Researcher: The target is a polymerase nucleotidyl transferase domain-containing protein from Alphaproteobacteria.

Target sequence: MKREDVLAILTRHKSDLKSLGVSRAALFGSVARGTETGDSDIDILIDIDKDLDIGVFEYVGIVQFIESLFTQTVDVANRDGLKAGIRPAIEQEAIYAF

Starting nanobody, numbered sequentially along the chain: DVQLVESGGGLVQPGGSLRLSCAASGFTGIRYADSWFRQAPGKEREFIGAISYSDGSTYYAVSEKGRFTISRDNSKNTLYLQMNSLRPEDTAVYYCAALVNSDDPDGPPLRLYWGQGTLVTVSS

In silico complex, binder last:
Amino acid sequence: MKREDVLAILTRHKSDLKSLGVSRAALFGSVARGTETGDSDIDILIDIDKDLDIGVFEYVGIVQFIESLFTQTVDVANRDGLKAGIRPAIEQEAIYAF
Amino acid sequence: DVQLVESGGGLVQPGGSLRLSCAASGFTGIRYADSWFRQAPGKEREFIGAISYSDGSTYYAVSEKGRFTISRDNSKNTLYLQMNSLRPEDTAVYYCAALVNSDDPDGPPLRLYWGQGTLVTVSS
């Protein structure tokens, strides 16, 4: 799946994602860089609305919903939970759908 | 390898009860929650409920109206779904899922792992 297709799917579901508490969604990883293969995971970066106090149960729902948008394997990353060693690279390559 | 294996599905009469099990193995990261979903033929996958690893608290979808109970036996690494007062509309494939954060310093963030499902049929 090409970068443009992933971004279009995310943009199309913006209202649903915002209603779940996702304030921003971006693509990163090999698909964002254009180096993906047919077996590449889709790497999605999300920001959680800072005014919401969402728990682990709501987070399960967010991950399941994003996974349901794609037929390929999806890795969902919460920006606030990014490990320090990988955060700068991910933030530099991220391409926001919204 | 991470594995989730559901069992305990089968044919049951309306008004009956059934207990599903989900045996988990191969997890190396921090587990946050275990959950149950179901998918009836031709329908989208539906969230049933979840249990937190940190304090054992549970959360249920409103549609279940207290008929289902989620529990976990940590000594057996097994998640359970007790279903009571079963109805024909409860017929579905039931899936367990686990929310896990990798302990790999370069690894992916939180990921949801899925079992293969167990079929429950409620019919007279």

Modeller: Every structure and binding outcome here is computed rather than measured.

Researcher: Does the L112H variant bind the target more tightly than the starting design?

Modeller: No, predicted binding is weaker. The binder's Leu112, in the CDR3 loop, rests against Val60, Val63 and Gln64 on a target helix. Histidine is more polar and differently shaped, but the variant has no reliable pose to show why it loses here. Leucine stays.

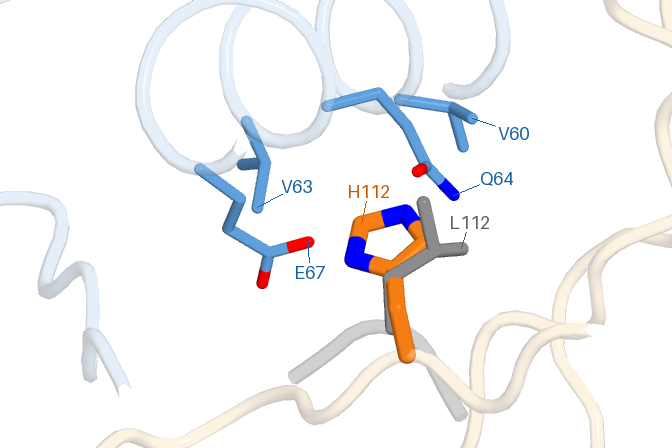
L112H beside target Val60, Val63, Gln64 and Glu67, with the old side chain gray, the new one orange and target residues blue. Dashes in these pictures mark polar contacts in a single prediction; the text goes by what most predictions agree on, which may be fewer bonds.

Researcher: Should S52V be considered a gain-of-binding variant?

Modeller: No, it is predicted to lose binding. Ser52 in the binder's CDR2 lies against target Phe57. Valine might seem a natural partner for an aromatic ring, but its branched side chain may need more room than is available. That is an inference, as the variant cannot be placed with confidence. Serine is kept.

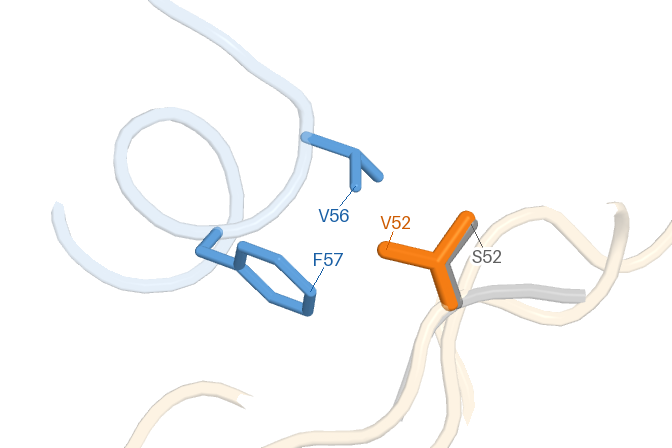
S52V laid onto the earlier design's pose, near target Val56 and Phe57.

Researcher: Up, down, or flat: binding after Y59W?

Modeller: Down, in the prediction. The binder's Tyr59, also in CDR2, meets the same target Phe57. Tryptophan is still aromatic, but it is larger and lacks the hydroxyl. No dependable pose emerges, so a poorer fit is only a possible reason. The starting design remains the best design so far.

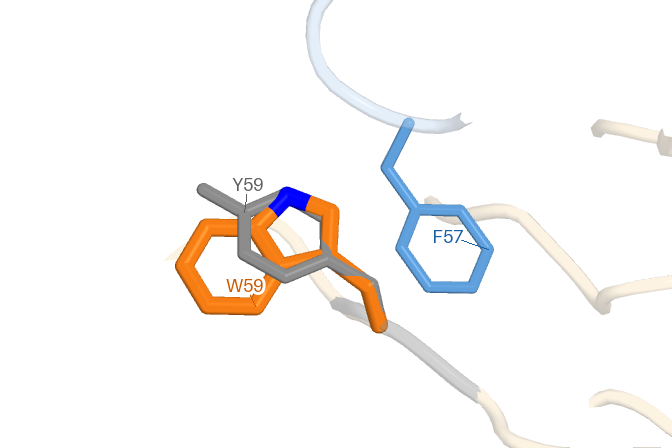
Y59W laid onto the earlier design's pose, next to target Phe57.

Researcher: How does D104T affect the binder's recognition of the target?

Modeller: Predicted recognition improves. The binder's Asp104, in CDR3, makes a backbone hydrogen bond to target Lys83, and threonine keeps it. The edit removes a negative charge and adds a branch near the backbone, but the unchanged contact does not explain the gain. D104T is carried forward.

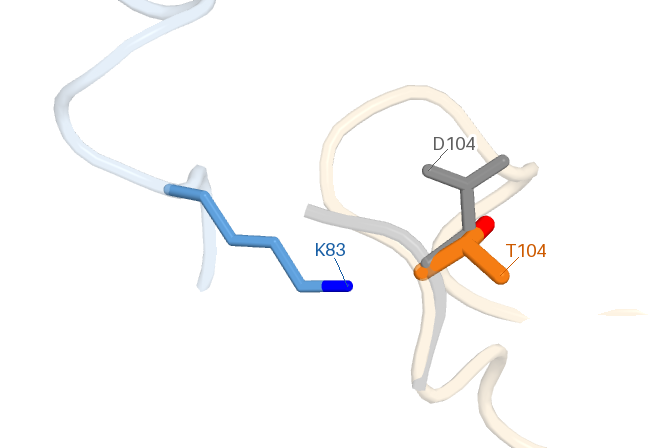
D104T beside target Lys83.

Researcher: Does the variant with Y53W and L112F bind more tightly than the best design so far?

Modeller: No, binding is expected to be weaker. The binder's Tyr53, in CDR2, has no consistent contact with the target, while its Leu112 now lies against target Val63, Gln64 and Glu67. Both edits add bulk, and the resulting pose is uncertain. Neither can be blamed individually, and both are dropped.

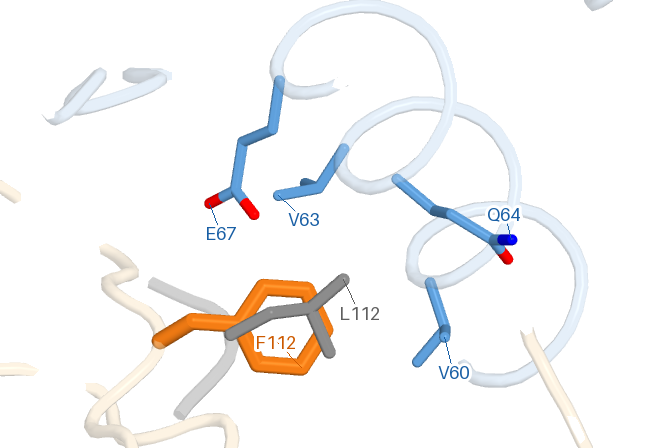
L112F among target Val60, Val63, Gln64 and Glu67.

Researcher: Does R111K count as a gain-of-binding variant?

Modeller: No, the predicted effect is about neutral. Arg111 in the binder's CDR3 forms salt bridges with target Asp41 and Asp75, and lysine keeps the one to Asp75. Elsewhere, binder Leu112 picks up target Val60, and binder Tyr32 loses target Val56. Retaining the positive charge seems to be enough to hold level. With no gain, arginine stays.

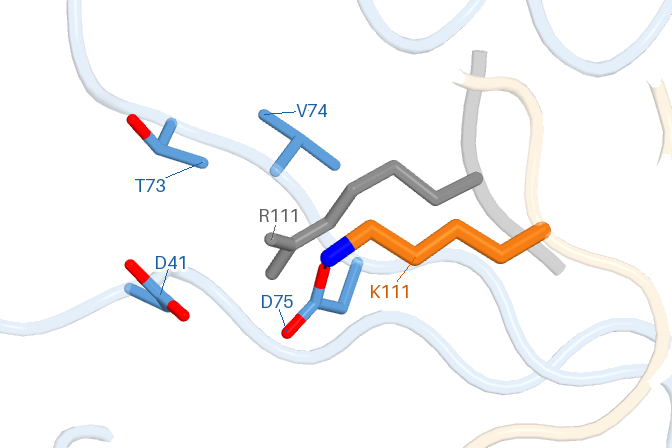
R111K near target Asp41, Thr73, Val74 and Asp75.

Researcher: Is binding up, down, or flat after R111T?

Modeller: Far down, as modelled. Threonine is short and uncharged, so it cannot reproduce the salt bridges from binder Arg111 to target Asp41 and Asp75, and the variant has no trustworthy pose. Set beside lysine, this suggests that the acidic patch favors a long, positive side chain. The edit is discarded.

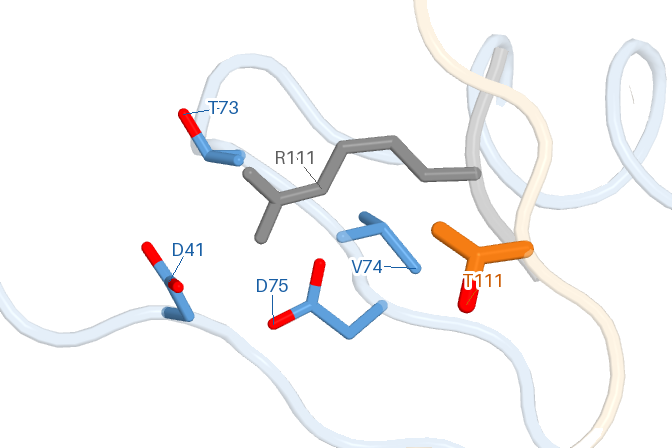
R111T near target Asp41, Thr73, Val74 and Asp75.

Researcher: What do P108D and L112K together do to recognition?

Modeller: Predicted recognition suffers badly. In the binder's CDR3, Pro108 rests on target Asp75, and Leu112 on target Val63, Gln64 and Glu67. The new aspartate could be repelled by Asp75, and the lysine could bring a charge against nonpolar Val63. With paired edits and no reliable pose, these possibilities cannot be separated. Neither edit is kept.

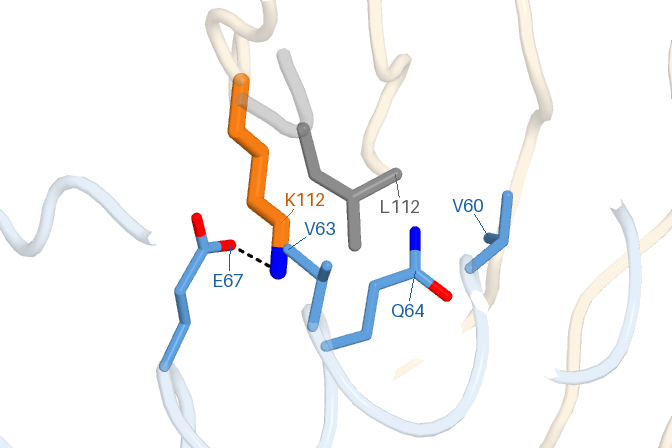
L112K among target Val60, Val63, Gln64 and Glu67.

Researcher: With P108N and L112H, does the binder hold the target more tightly than the best design so far?

Modeller: Yes, it is predicted to bind far more tightly. The binder's Asn108 gives up proline's contact with target Asp75 and only grazes target Lys83. Its His112 keeps leucine's contacts with target Val63, Gln64 and Glu67, adds Val60, and hydrogen-bonds to Glu67 through both backbone and side chain.

Neighbouring contacts shift too. Binder Leu99 gains target Val63, and binder Pro109 moves from target Ala77 to Asp75. Binder Phe37 loses target Val60, and binder Trp114 loses its hydrogen bond to target Glu67.

Since L112H alone loses in the starting design, its effect appears to depend on the surrounding loop, which now carries Thr104 and Asn108. The gain belongs to the pair, and both edits are carried forward.

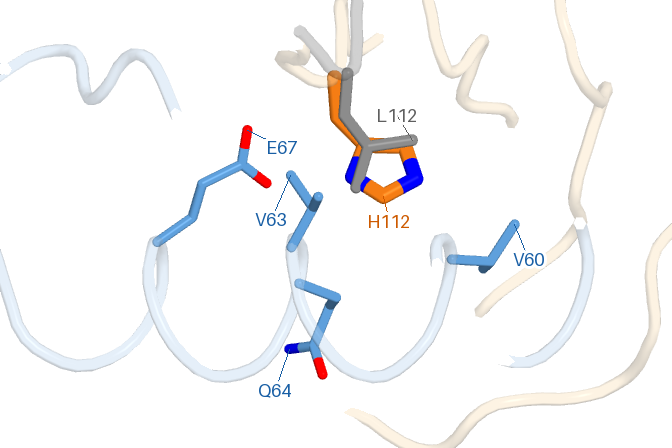
L112H among target Val60, Val63, Gln64 and Glu67.

Researcher: Should T104Q be considered a gain-of-binding variant?

Modeller: No, it loses binding in the prediction. The binder's Thr104 has a backbone hydrogen bond to target Lys83, whereas the longer, more flexible glutamine only brushes that residue. The loop may sit differently, though the missing bond is not necessarily the cause of the loss. Threonine stays.

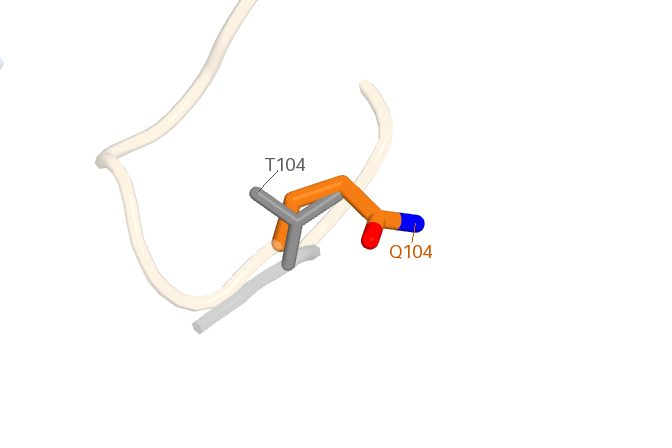
T104Q, with no target residue close enough to be drawn.

Researcher: Up, down, or flat: binding after T104Y with H112F?

Modeller: Down, as computed. The binder's Tyr104 loses threonine's backbone hydrogen bond and scarcely reaches target Lys83. Its Phe112 covers the same helix residues as histidine, without the hydrogen bonds to target Glu67. Binder Trp114 leaves target Gln64 to touch and hydrogen-bond with Glu67, and target Tyr59 trades binder Leu99 for binder Tyr32. This variant alone cannot divide the loss between the edits, and both are dropped.

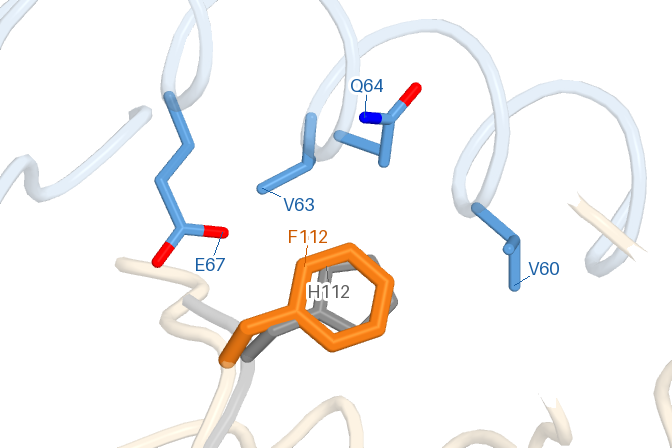
H112F among target Val60, Val63, Gln64 and Glu67.

Researcher: What is the effect of R111E on recognition?

Modeller: Recognition is predicted to suffer greatly. In the best design so far, binder Arg111 lies against target Thr73, and in earlier models it bridges to target Asp41 and Asp75. The variant's pose is unresolved, but a negative glutamate near those aspartates would probably be repelled. Arginine stays.

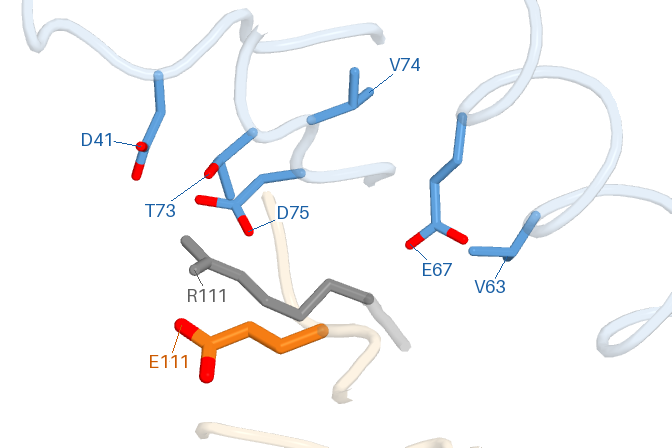
R111E laid onto the earlier design's pose, with target residues including Asp41, Thr73 and Asp75.

Researcher: Does H112F on its own bind more tightly than the best design so far?

Modeller: No, modelled binding is weaker. The binder's Phe112 still sits against target Val60, Val63, Gln64 and Glu67, but histidine's hydrogen bonds to Glu67 are gone. Binder Trp114 gains a hydrogen bond to Glu67 and loses contact with Gln64. Because this edit comes alone, it suggests that histidine's polar bonds add something beyond ring packing. Histidine is kept.

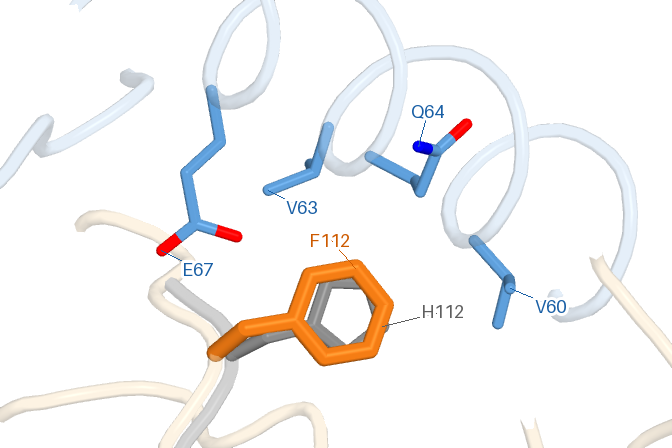
H112F beside target Val60, Val63, Gln64 and Glu67.

Researcher: Is H112Y a gain-of-binding variant?

Modeller: No, it shows a large predicted loss. The binder's His112 both fits against the target helix and bonds to its Glu67. Tyrosine can form hydrogen bonds too, but its hydroxyl projects well beyond histidine's ring, so it may be too long for the site. There is no secure pose to confirm that, and the edit is dropped.

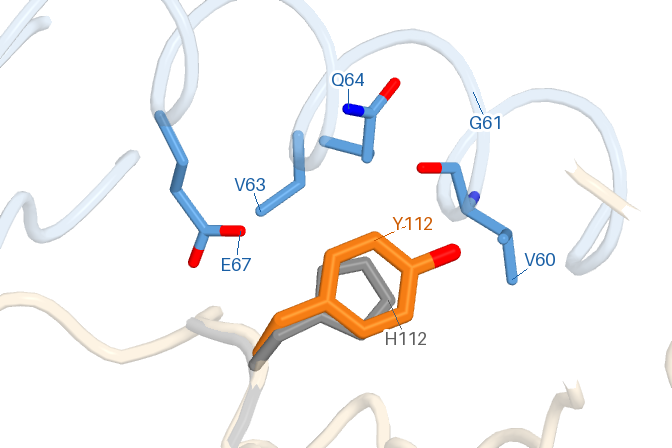
H112Y laid onto the earlier design's pose, near target Val60, Gly61, Val63, Gln64 and Glu67.

Researcher: Up, down, or flat after H112R?

Modeller: Predicted binding is sharply down. Arginine could in principle pair with target Glu67, but binder His112 also covers target Val60 and Val63. A long, charged side chain probably suits that partly nonpolar surface poorly, although the variant cannot be positioned reliably. Histidine stays.

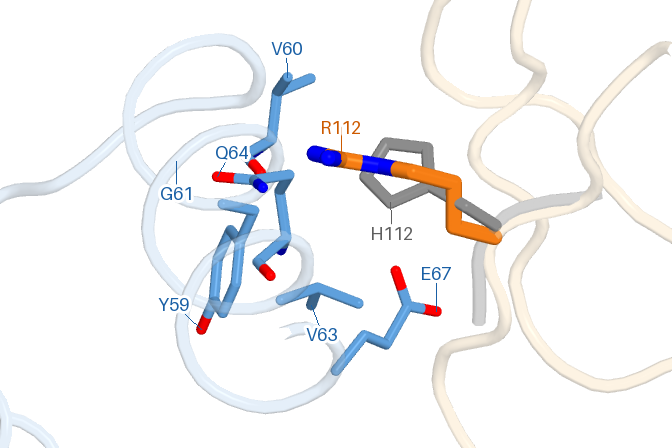
H112R laid onto the earlier design's pose, with target residues including Val60, Val63, Gln64 and Glu67.

Researcher: How does P109R change recognition of the target?

Modeller: Recognition improves in the prediction. Pro109 in the binder's CDR3 touches target Asp75, while arginine keeps that contact and extends to target Phe28 and Ala77. Its reach probably lets it cover more surface. The positive charge may also suit this acidic neighbourhood, though the model shows packing and no salt bridge from it. P109R is carried forward.

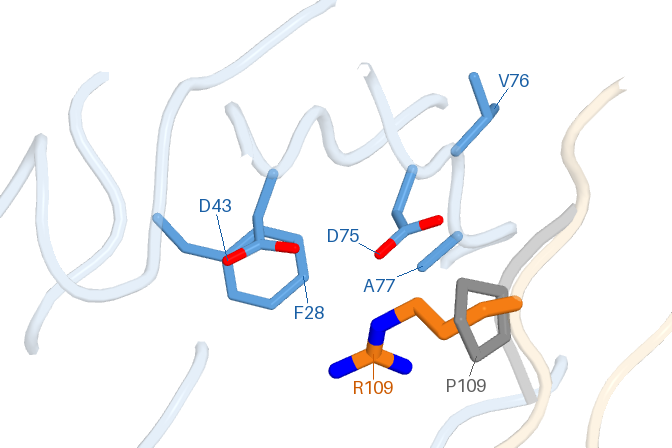
P109R near target Phe28, Asp43, Asp75, Val76 and Ala77.

Researcher: Does T104Y on its own bind more tightly than the best design so far?

Modeller: No, predicted binding is essentially unchanged. The binder's Tyr104 gives up the backbone hydrogen bond to target Lys83 and only skims Lys83 and target Asp75. That bond therefore looks dispensable here, and the contacts do not explain why glutamine loses earlier while tyrosine holds level. Threonine stays.

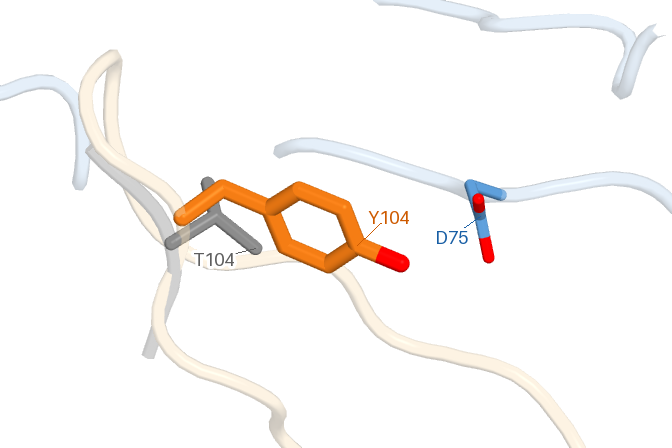
T104Y near target Asp75.

Researcher: Which design is best overall?

Modeller: The one carrying D104T, P108N, P109R and L112H, which has a confidently modelled interface and is predicted to bind far better than the start.

Its sequence: DVQLVESGGGLVQPGGSLRLSCAASGFTGIRYADSWFRQAPGKEREFIGAISYSDGSTYYAVSEKGRFTISRDNSKNTLYLQMNSLRPEDTAVYYCAALVNSDTPDGNRLRHYWGQGTLVTVSS

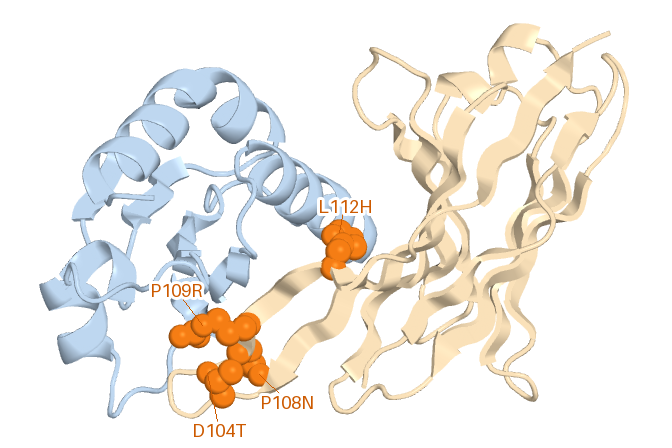
The whole final complex, with the target pale blue, the binder pale orange and the side chains that differ from the start as orange spheres.

Researcher: What does this target want from a binder?

Modeller: Along the target helix, the predictions favor close, mostly nonpolar packing. The binder's Ala50, Ser52 and Tyr59 meet target Phe57, while its Leu99 and Leu110 cover target Tyr59 and Val63. Binder Tyr32 lies on target Val56, and from the binder's framework, Phe47 meets target Val60 while Phe37 and Trp114 meet target Gln64. At binder position 112, the preference is for histidine, a compact ring that packs and hydrogen-bonds to target Glu67, though that advantage appears only alongside Thr104 and Asn108.

Around the target's acidic strand region, the predictions favor long, positive side chains. The binder's Arg111 pairs with target Asp41 and Asp75, with lysine about as good where tried, and its Arg109 spans target Phe28, Asp75 and Ala77. Between them, binder Leu110 bonds backbone to backbone with target Val76. Target Lys83 takes a salt bridge from binder Asp103 and a backbone hydrogen bond from binder Thr104, where tyrosine does about as well and aspartate or glutamine does worse.

The edits to avoid, by these predictions, are the bulkier S52V and Y59W beside target Phe57, removing or reversing the charge at binder position 111, and replacing the binder's His112 with phenylalanine or, above all, tyrosine or arginine.